# Designing a Nanobody Against a HicB Family Antitoxin

The target was a type II toxin-antitoxin system HicB family antitoxin from a Tissierellia bacterium, possibly one domain of the protein. Its site combined a partly acidic, partly hydrophobic helical face with neighboring strands and loops.

Target sequence: MKNRYIYPAIIKIVDEIYDVSFPDLNNCFTFGENLEDALDSANDVLSLCLYDMEKDDKNIPDASMLQDLNLDEDESVAWINVWMVPVRDKMENRSIKKTVTIPKWINDIGVENNLNFSQILQAAIKEKFDINTRN

Starting nanobody: QVQLVESGGGLVQAGGSLRLSCAASRSLGPYYVVGWYRQAPGKQRELVADIIFSGSANYADSVKGRFTIARDNAKNTAYLQMNSLKPEDTAVYYCNAALLFRDGEQLWGQGTQVTVSS

Predicted complex (target, then binder):
Amino acid sequence: MKNRYIYPAIIKIVDEIYDVSFPDLNNCFTFGENLEDALDSANDVLSLCLYDMEKDDKNIPDASMLQDLNLDEDESVAWINVWMVPVRDKMENRSIKKTVTIPKWINDIGVENNLNFSQILQAAIKEKFDINTRN
Amino acid sequence: QVQLVESGGGLVQAGGSLRLSCAASRSLGPYYVVGWYRQAPGKQRELVADIIFSGSANYADSVKGRFTIARDNAKNTAYLQMNSLKPEDTAVYYCNAALLFRDGEQLWGQGTQVTVSS
């Protein structure tokens, strides 16, 4: 599993929108309202696409070389570089809202003692599965 | 330039149903989250439901079991089926689309009024 990837993105302007696609990656495309926005979105989409392929244990294709790209006259290429370590960290440590229902008397004890319900829930799950804190 | 156009709002009696549609002027790509927010007078805009490309949906607690979001990726359209409507569902409903990280540009529709009479 590589930490760094570089892939060519094909950029085409259609009706003042910058379309972005990655010819080497299936179903990996986005757009931007201007070039800066398109390149930012390209970086995000490439990162997400690669993360999904890693999670699904898929074979990640090699990037095409410039000479292998069949560009139309209105297309240009940008080389998008992504570093996957922070992407994996962000996706794996993303907080998720959970709504729970607890008896009022239990809620009142927690509130009166200024407990952090989220941290208590996390600690209880970790203890149940014998996960000593690595965080 | 990329536009989201809502339709399907209106006036309905409590207990009734409405179906909102949100059509995008172009394909947004597989990593855009499409959703509905609502804003009642004097209140903050709140998430109602959203849905990712694969069809996985998320709902606000206040609408679970009553509202269903779906998306038709071939038509670049998302739908919000609203059943068992209550007067507290009265609001302007806005379609929204953003990349999954939600750190970048968001797209917003113009809003469609939903009014639920008692």
């Amino acid at each position: 599993m590589k930490n760094r990837y570089i892939y060519p993105a094909i950029i085409k302007i259609v009706d003042e929108i910058y379309d972005v696609s990655f010819p080497d990656l299936n179903n990996c495309f986005t757009f931007g309202e201007n070039l800066e926005d398109a390149l930012d979105s390209a970086n995000d989409v490439l990162s997400l696409c690669l993360y999904d392929m890693e999670k699904d244990d898929k074979n990640i294709p090699d990037a095409s070389m410039l000479q292998d790209l069949n560009l139309d006259e209105d297309e240009s290429v940008a080389w998008i570089n992504v570093w996957m370590v922070p992407v994996r960290d962000k996706m794996e440590n993303r907080s998720i809202k959970k709504t729970v229902t607890i008896p009022k008397w239990i809620n009142d004890i927690g509130v009166e003692n200024n407990l952090n319900f989220s941290q208590i829930l996390q600690a209880a799950i970790k203890e149940k599965f014998d996960i000593n804190t690595r965080n | 330039q990329v536009q989201l156009v809502e339709s399907g709002g209106g006036l309905v009696q409590a207990g009734g149903s409405l179906r909102l549609s949100c059509a995008a002027s172009r394909s947004l790509g597989p990593y855009y989250v499409v959703g509905w927010y609502r804003q009642a007078p004097g209140k903050q805009r709140e998430l109602v439901a959203d849905i990712i490309f694969s069809g996985s949906a998320n709902y606000a607690d206040s609408v679970k079991g009553r509202f269903t979001i779906a998306r038709d990726n071939a038509k670049n359209t998302a739908y919000l089926q609203m059943n068992s409507l209550k007067p507290e569902d009265t609001a302007v409903y806005y379609c929204n689309a953003a990349l999954l990280f939600r750190d970048g540009e968001q797209l917003w529709g113009q809003g469609t009024q939903v009014t639920v009479s008692s």

Numbering is sequential along each chain, without an antibody scheme. All structures were modeled, and every binding outcome is a prediction rather than a measurement.

At the start, the binder's CDR1 lay against target strand residues Ile17, Asp19, Phe29 and Phe31 and reached the helix around Val45. CDR3 met the target's Ser41, Asp44, Leu48, Lys90 and Met91.

## 1. Candidate P30R, Y31A

Together, these CDR1 replacements weakened predicted affinity. Pro30 had rested on the target's Asn27 and Phe29, while Tyr31 had covered target Val45, Leu48, Cys49 and Asp52, hydrogen bonding to the last. The candidate had no reliable pose, and either replacement could have been responsible.

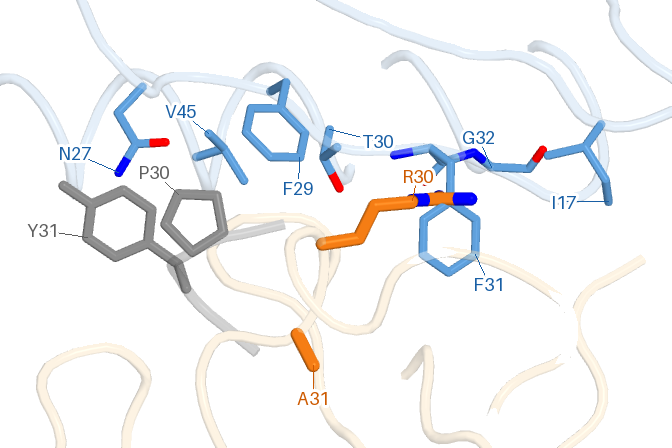
P30R and Y31A overlaid on the earlier pose near target Asn27, Phe29 and Val45, with old side chains gray, new ones orange and target residues blue. Here and below, any dashes link polar atoms that lie close in one sampled model; only those that persist from model to model count as bonds in the text.

## 2. Candidate R26L

Variant R26L behaved as a poorer binder in the model. In CDR1, Arg26 had touched the target's Ile17 and formed a salt bridge with its Asp19. Leucine cannot pair with a carboxylate, which may explain why the placement became uncertain.

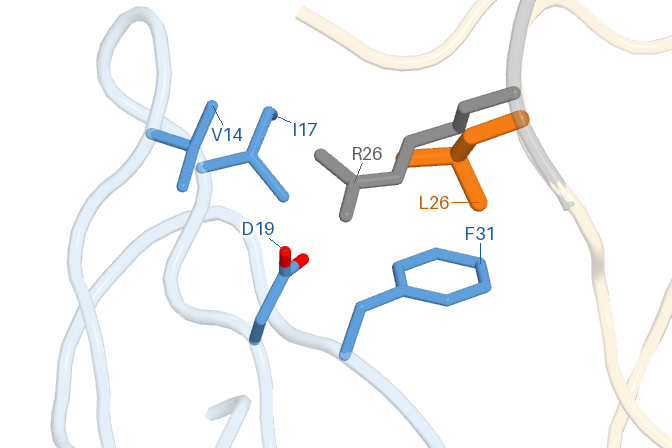
R26L beside target Ile17, Asp19 and Phe31.

## 3. Candidate Y31V

The thing to know about Y31V is that it weakened the predicted interaction. No dependable pose emerged. Valine probably lacked the reach to cover the target helix as Tyr31 had, and it offered no hydroxyl to target Asp52.

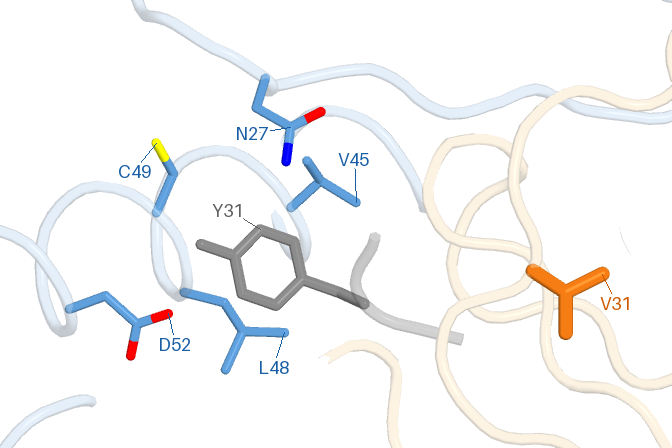
Y31V overlaid on the earlier pose near target Val45, Leu48, Cys49 and Asp52.

## 4. Candidate Y32E

Y32E left predicted affinity about as it was and was not kept. CDR1's Tyr32 had leaned on target Phe31. In a shifted pose, the glutamate lay against target Leu48 and, despite their like charges, Asp44. Binder Arg26 lost its salt bridge, but binder Asp50 gained one with target Arg94, so losses and gains may have canceled.

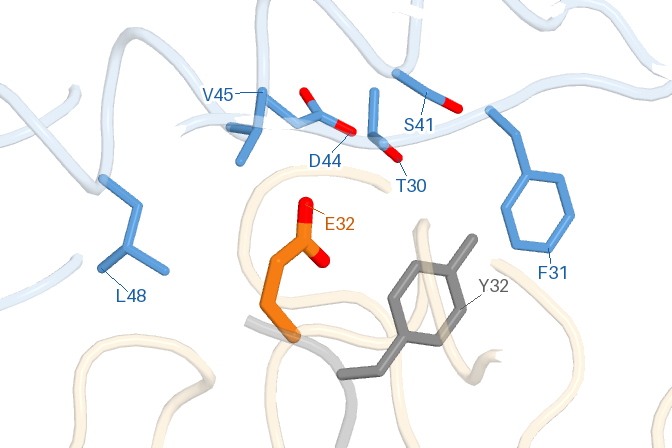
Y32E with target Phe31, Asp44 and Leu48.

## 5. Candidate Y31F

Y31F was modeled as a compromised binder, with no trustworthy placement. Phenylalanine retained the ring but removed the hydroxyl available to target Asp52. Taken with valine, this suggested that position 31 needed hydrogen bonding as well as bulk.

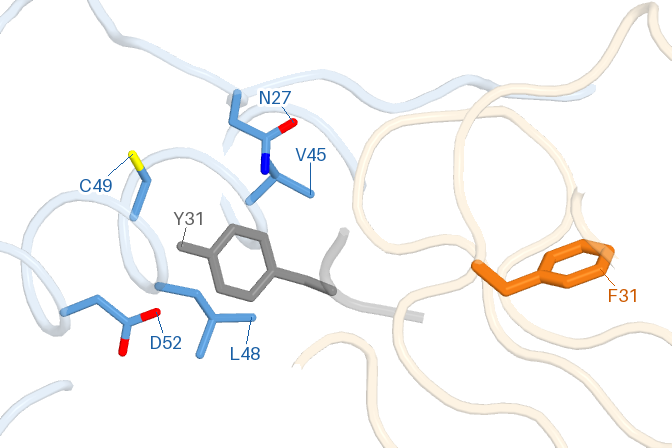
Y31F overlaid on the earlier pose near target Val45, Leu48 and Asp52.

## 6. Candidate L100F, E105I

These CDR3 replacements left the predicted interaction essentially alone. Leu100 had touched target Leu48, and phenylalanine also reached target Met91 and Arg94. Glu105 had sat near the target's like-charged Glu33 and Asp37, whereas isoleucine packed against Asp37. The contacts looked favorable and did not explain the lack of gain. The starting sequence remained the best design so far.

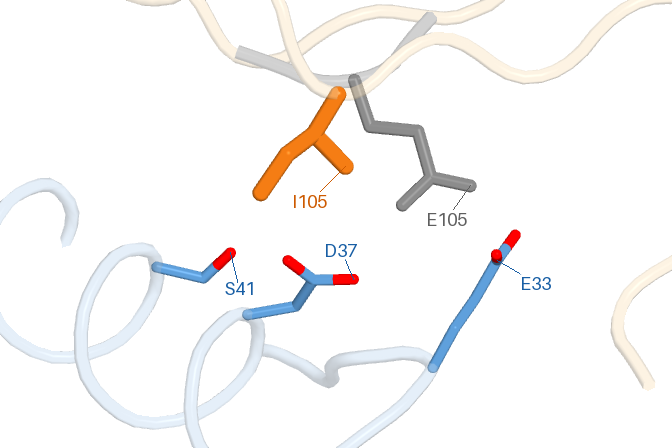
E105I near target Glu33, Asp37 and Ser41.

## 7. Candidate L99K

L99K improved predicted affinity and was carried forward. In CDR3, Leu99 had merely rested against target Ser41, whereas lysine formed a salt bridge with target Asp37. A positive charge plausibly suited this acidic stretch of helix. Binder Tyr31 also moved off target Leu48 and Cys49 onto Ser41 and Asp44, hydrogen bonding to Asp44.

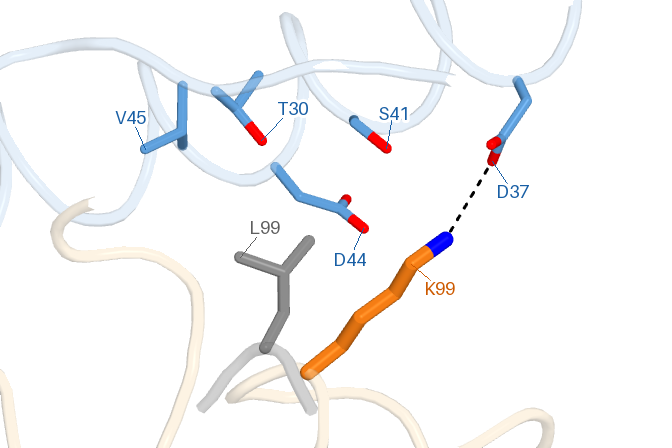
L99K with target Asp37, Ser41 and Asp44.

## 8. Candidate P30A, E105D

This variant behaved as a far poorer binder in the model and had no convincing pose. Pro30 had contacted target Phe29, and Glu105 had lain near target Glu33. Alanine may have loosened CDR1, while aspartate preserved the unfavorable charge, but their effects could not be separated.

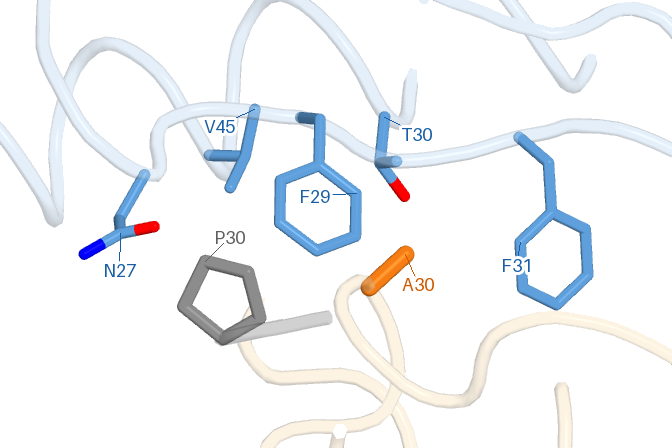
P30A overlaid on the earlier pose near target Asn27, Phe29 and Val45.

## 9. Candidate L28W

L28W weakened the predicted interaction. In CDR1, Leu28 had packed against target Phe31, but the tryptophan variant could not be placed with confidence. Its larger ring may have fitted poorly where leucine had sat.

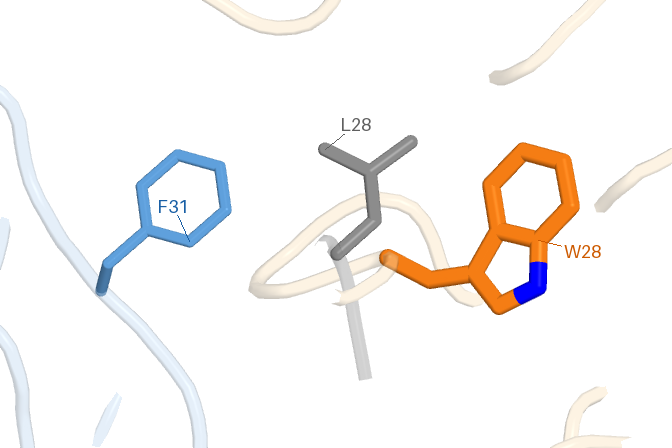
L28W beside target Phe31.

## 10. Candidate L28P

L28P lowered predicted affinity. Proline only grazed target Phe31, and the pose shifted. Binder Pro30 left target Phe29, among other losses, and a new salt bridge from binder Asp50 to target Arg94 evidently did not compensate. With both a larger and a smaller residue disfavored, leucine's shape seemed to matter.

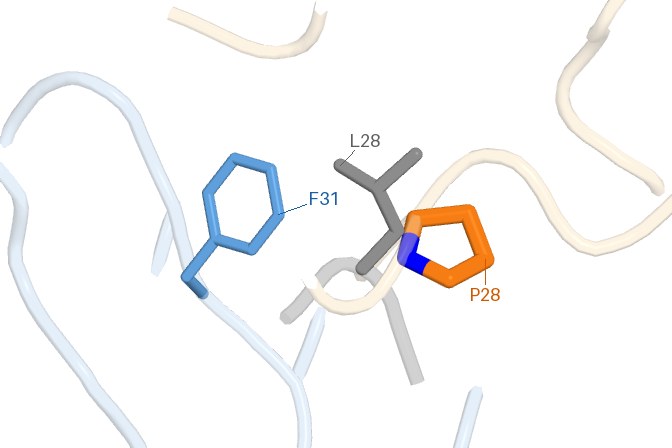
L28P beside target Phe31.

## 11. Candidate L100P, R102S

This CDR3 variant was a compromised binder by prediction. Proline barely reached target Leu48, against which Leu100 had packed. Arg102 had formed a salt bridge with target Asp44, while serine made no lasting contact. Either loss could have accounted for the decline.

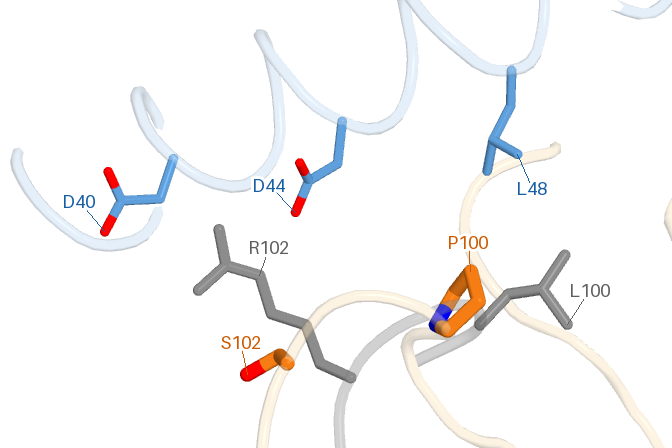
L100P and R102S near target Asp40, Asp44 and Leu48.

## 12. Candidate S27A, F101D

The thing to know about this pair is that it left the predicted interaction about the same, so it was not kept. CDR3's Phe101 had covered target Asp44, Leu48 and Met91, with a backbone hydrogen bond to Lys90, whereas aspartate only brushed Lys90. In CDR1, Ala27 packed against target Phe29, which serine had scarcely touched. That gain may have offset the loss, or the ring may have mattered less than its contacts implied.

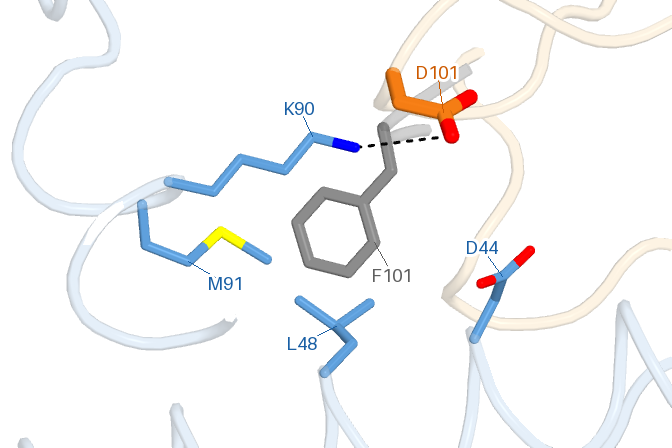
F101D with target Asp44, Leu48, Lys90 and Met91.

## 13. Candidate L28I, Y32H

These replacements reduced predicted affinity and left the pose unresolved. Leu28 and Tyr32 had both rested on target Phe31. Different branching at one position or a smaller, more polar ring at the other may have disturbed that packing.

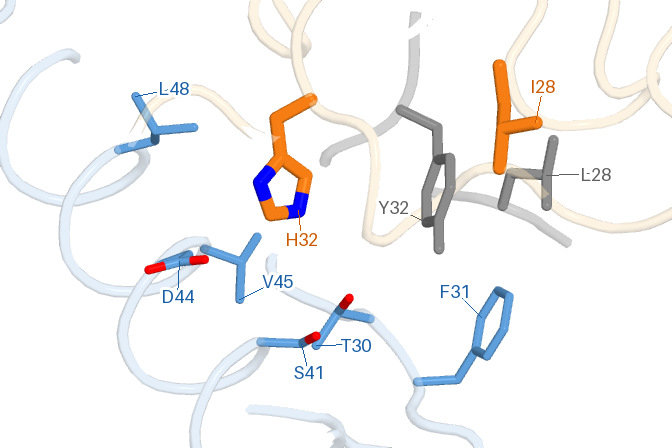
L28I and Y32H with target Phe31, Asp44 and Leu48.

## 14. Candidate L100F

Variant L100F behaved as an improved binder in the model and joined L99K in the best design so far. Phenylalanine kept leucine's contact with target Leu48 and added Met91, although binder Phe101 lost its backbone hydrogen bond to target Lys90. The ring probably covered this hydrophobic patch more fully. Candidate 6 had included E105I and lacked Lys99, and either difference might have hidden the benefit.

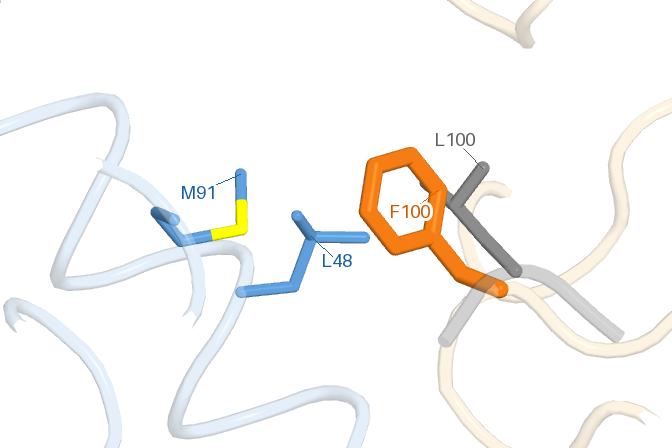
L100F against target Leu48 and Met91.

## 15. Candidate R26W, G29L

These CDR1 replacements greatly weakened the predicted interaction, and no credible pose was found. Arg26 had contacted target Ile17 and Phe31 and paired with Asp19, while Gly29 had lightly touched target Phe29. Losing the charge, as in R26L, or crowding the loop with leucine could have contributed.

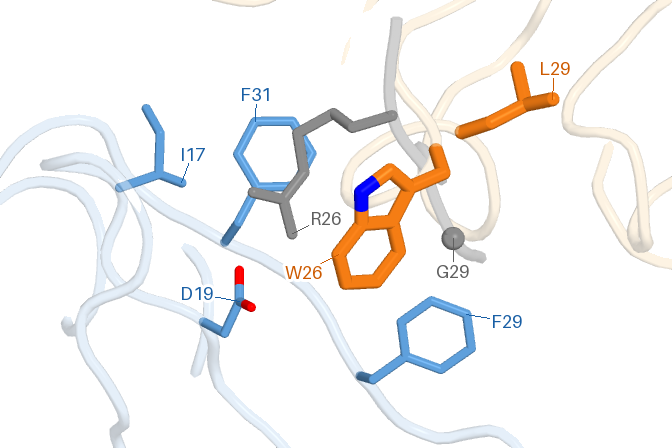
R26W and G29L overlaid on the earlier pose near target Ile17, Asp19, Phe29 and Phe31.

## 16. Candidate I52T, R102K

This pair improved predicted affinity, and both replacements were kept. Arg102 had formed a salt bridge with target Asp44, whereas lysine paired with both Asp40 and Asp44. In CDR2, neither isoleucine nor threonine at position 52 contacted the target consistently. Lysine thus offered the more visible explanation, although it was never tested alone.

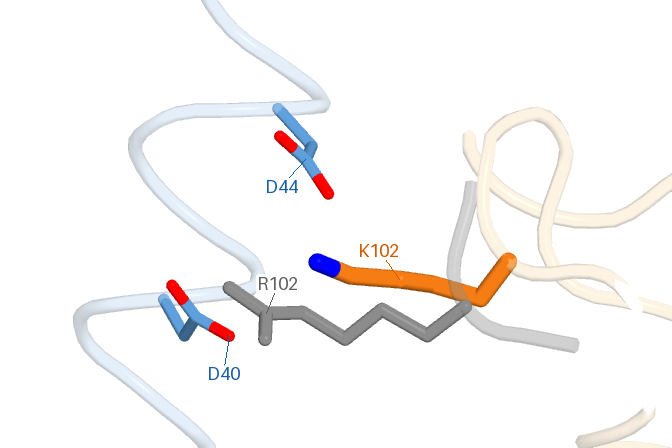
R102K with target Asp40 and Asp44.

## The final design

The best design overall carried I52T, L99K, L100F and R102K. It was predicted to bind far better than the start, with moderate confidence in the modeled interface.

Final nanobody: QVQLVESGGGLVQAGGSLRLSCAASRSLGPYYVVGWYRQAPGKQRELVADITFSGSANYADSVKGRFTIARDNAKNTAYLQMNSLKPEDTAVYYCNAAKFFKDGEQLWGQGTQVTVSS

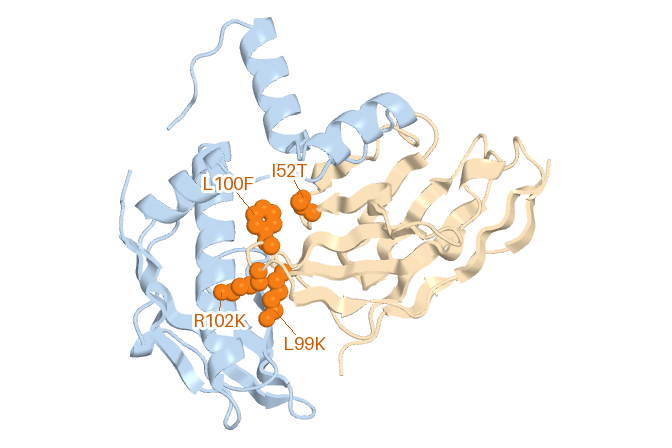
The final complex, with the target pale blue, the binder pale orange and side chains that differ from the start as orange spheres.

## What this target wants from a binder

The predictions favored positive charge in CDR3 facing the acidic helix, with binder Lys99 at target Asp37 and binder Lys102 at target Asp40 and Asp44. Between those lysines, they favored an aromatic ring at position 100, over target Leu48 and Met91. Binder Phe101 shared that patch but seemed less essential. Framework and CDR2 contacts with the target's Lys97 to Val100 loop completed the interface, though those binder residues were never varied.

In CDR1, the predictions favored the original chemistry: Arg26 for target Asp19, Leu28 for target Phe31, and Tyr31, with both ring and hydroxyl, for the helix. Pro30 appeared worth keeping, although it was only replaced in pairs. The changes to avoid were removing the charge at binder position 26, resizing Leu28 and giving up the hydroxyl of Tyr31.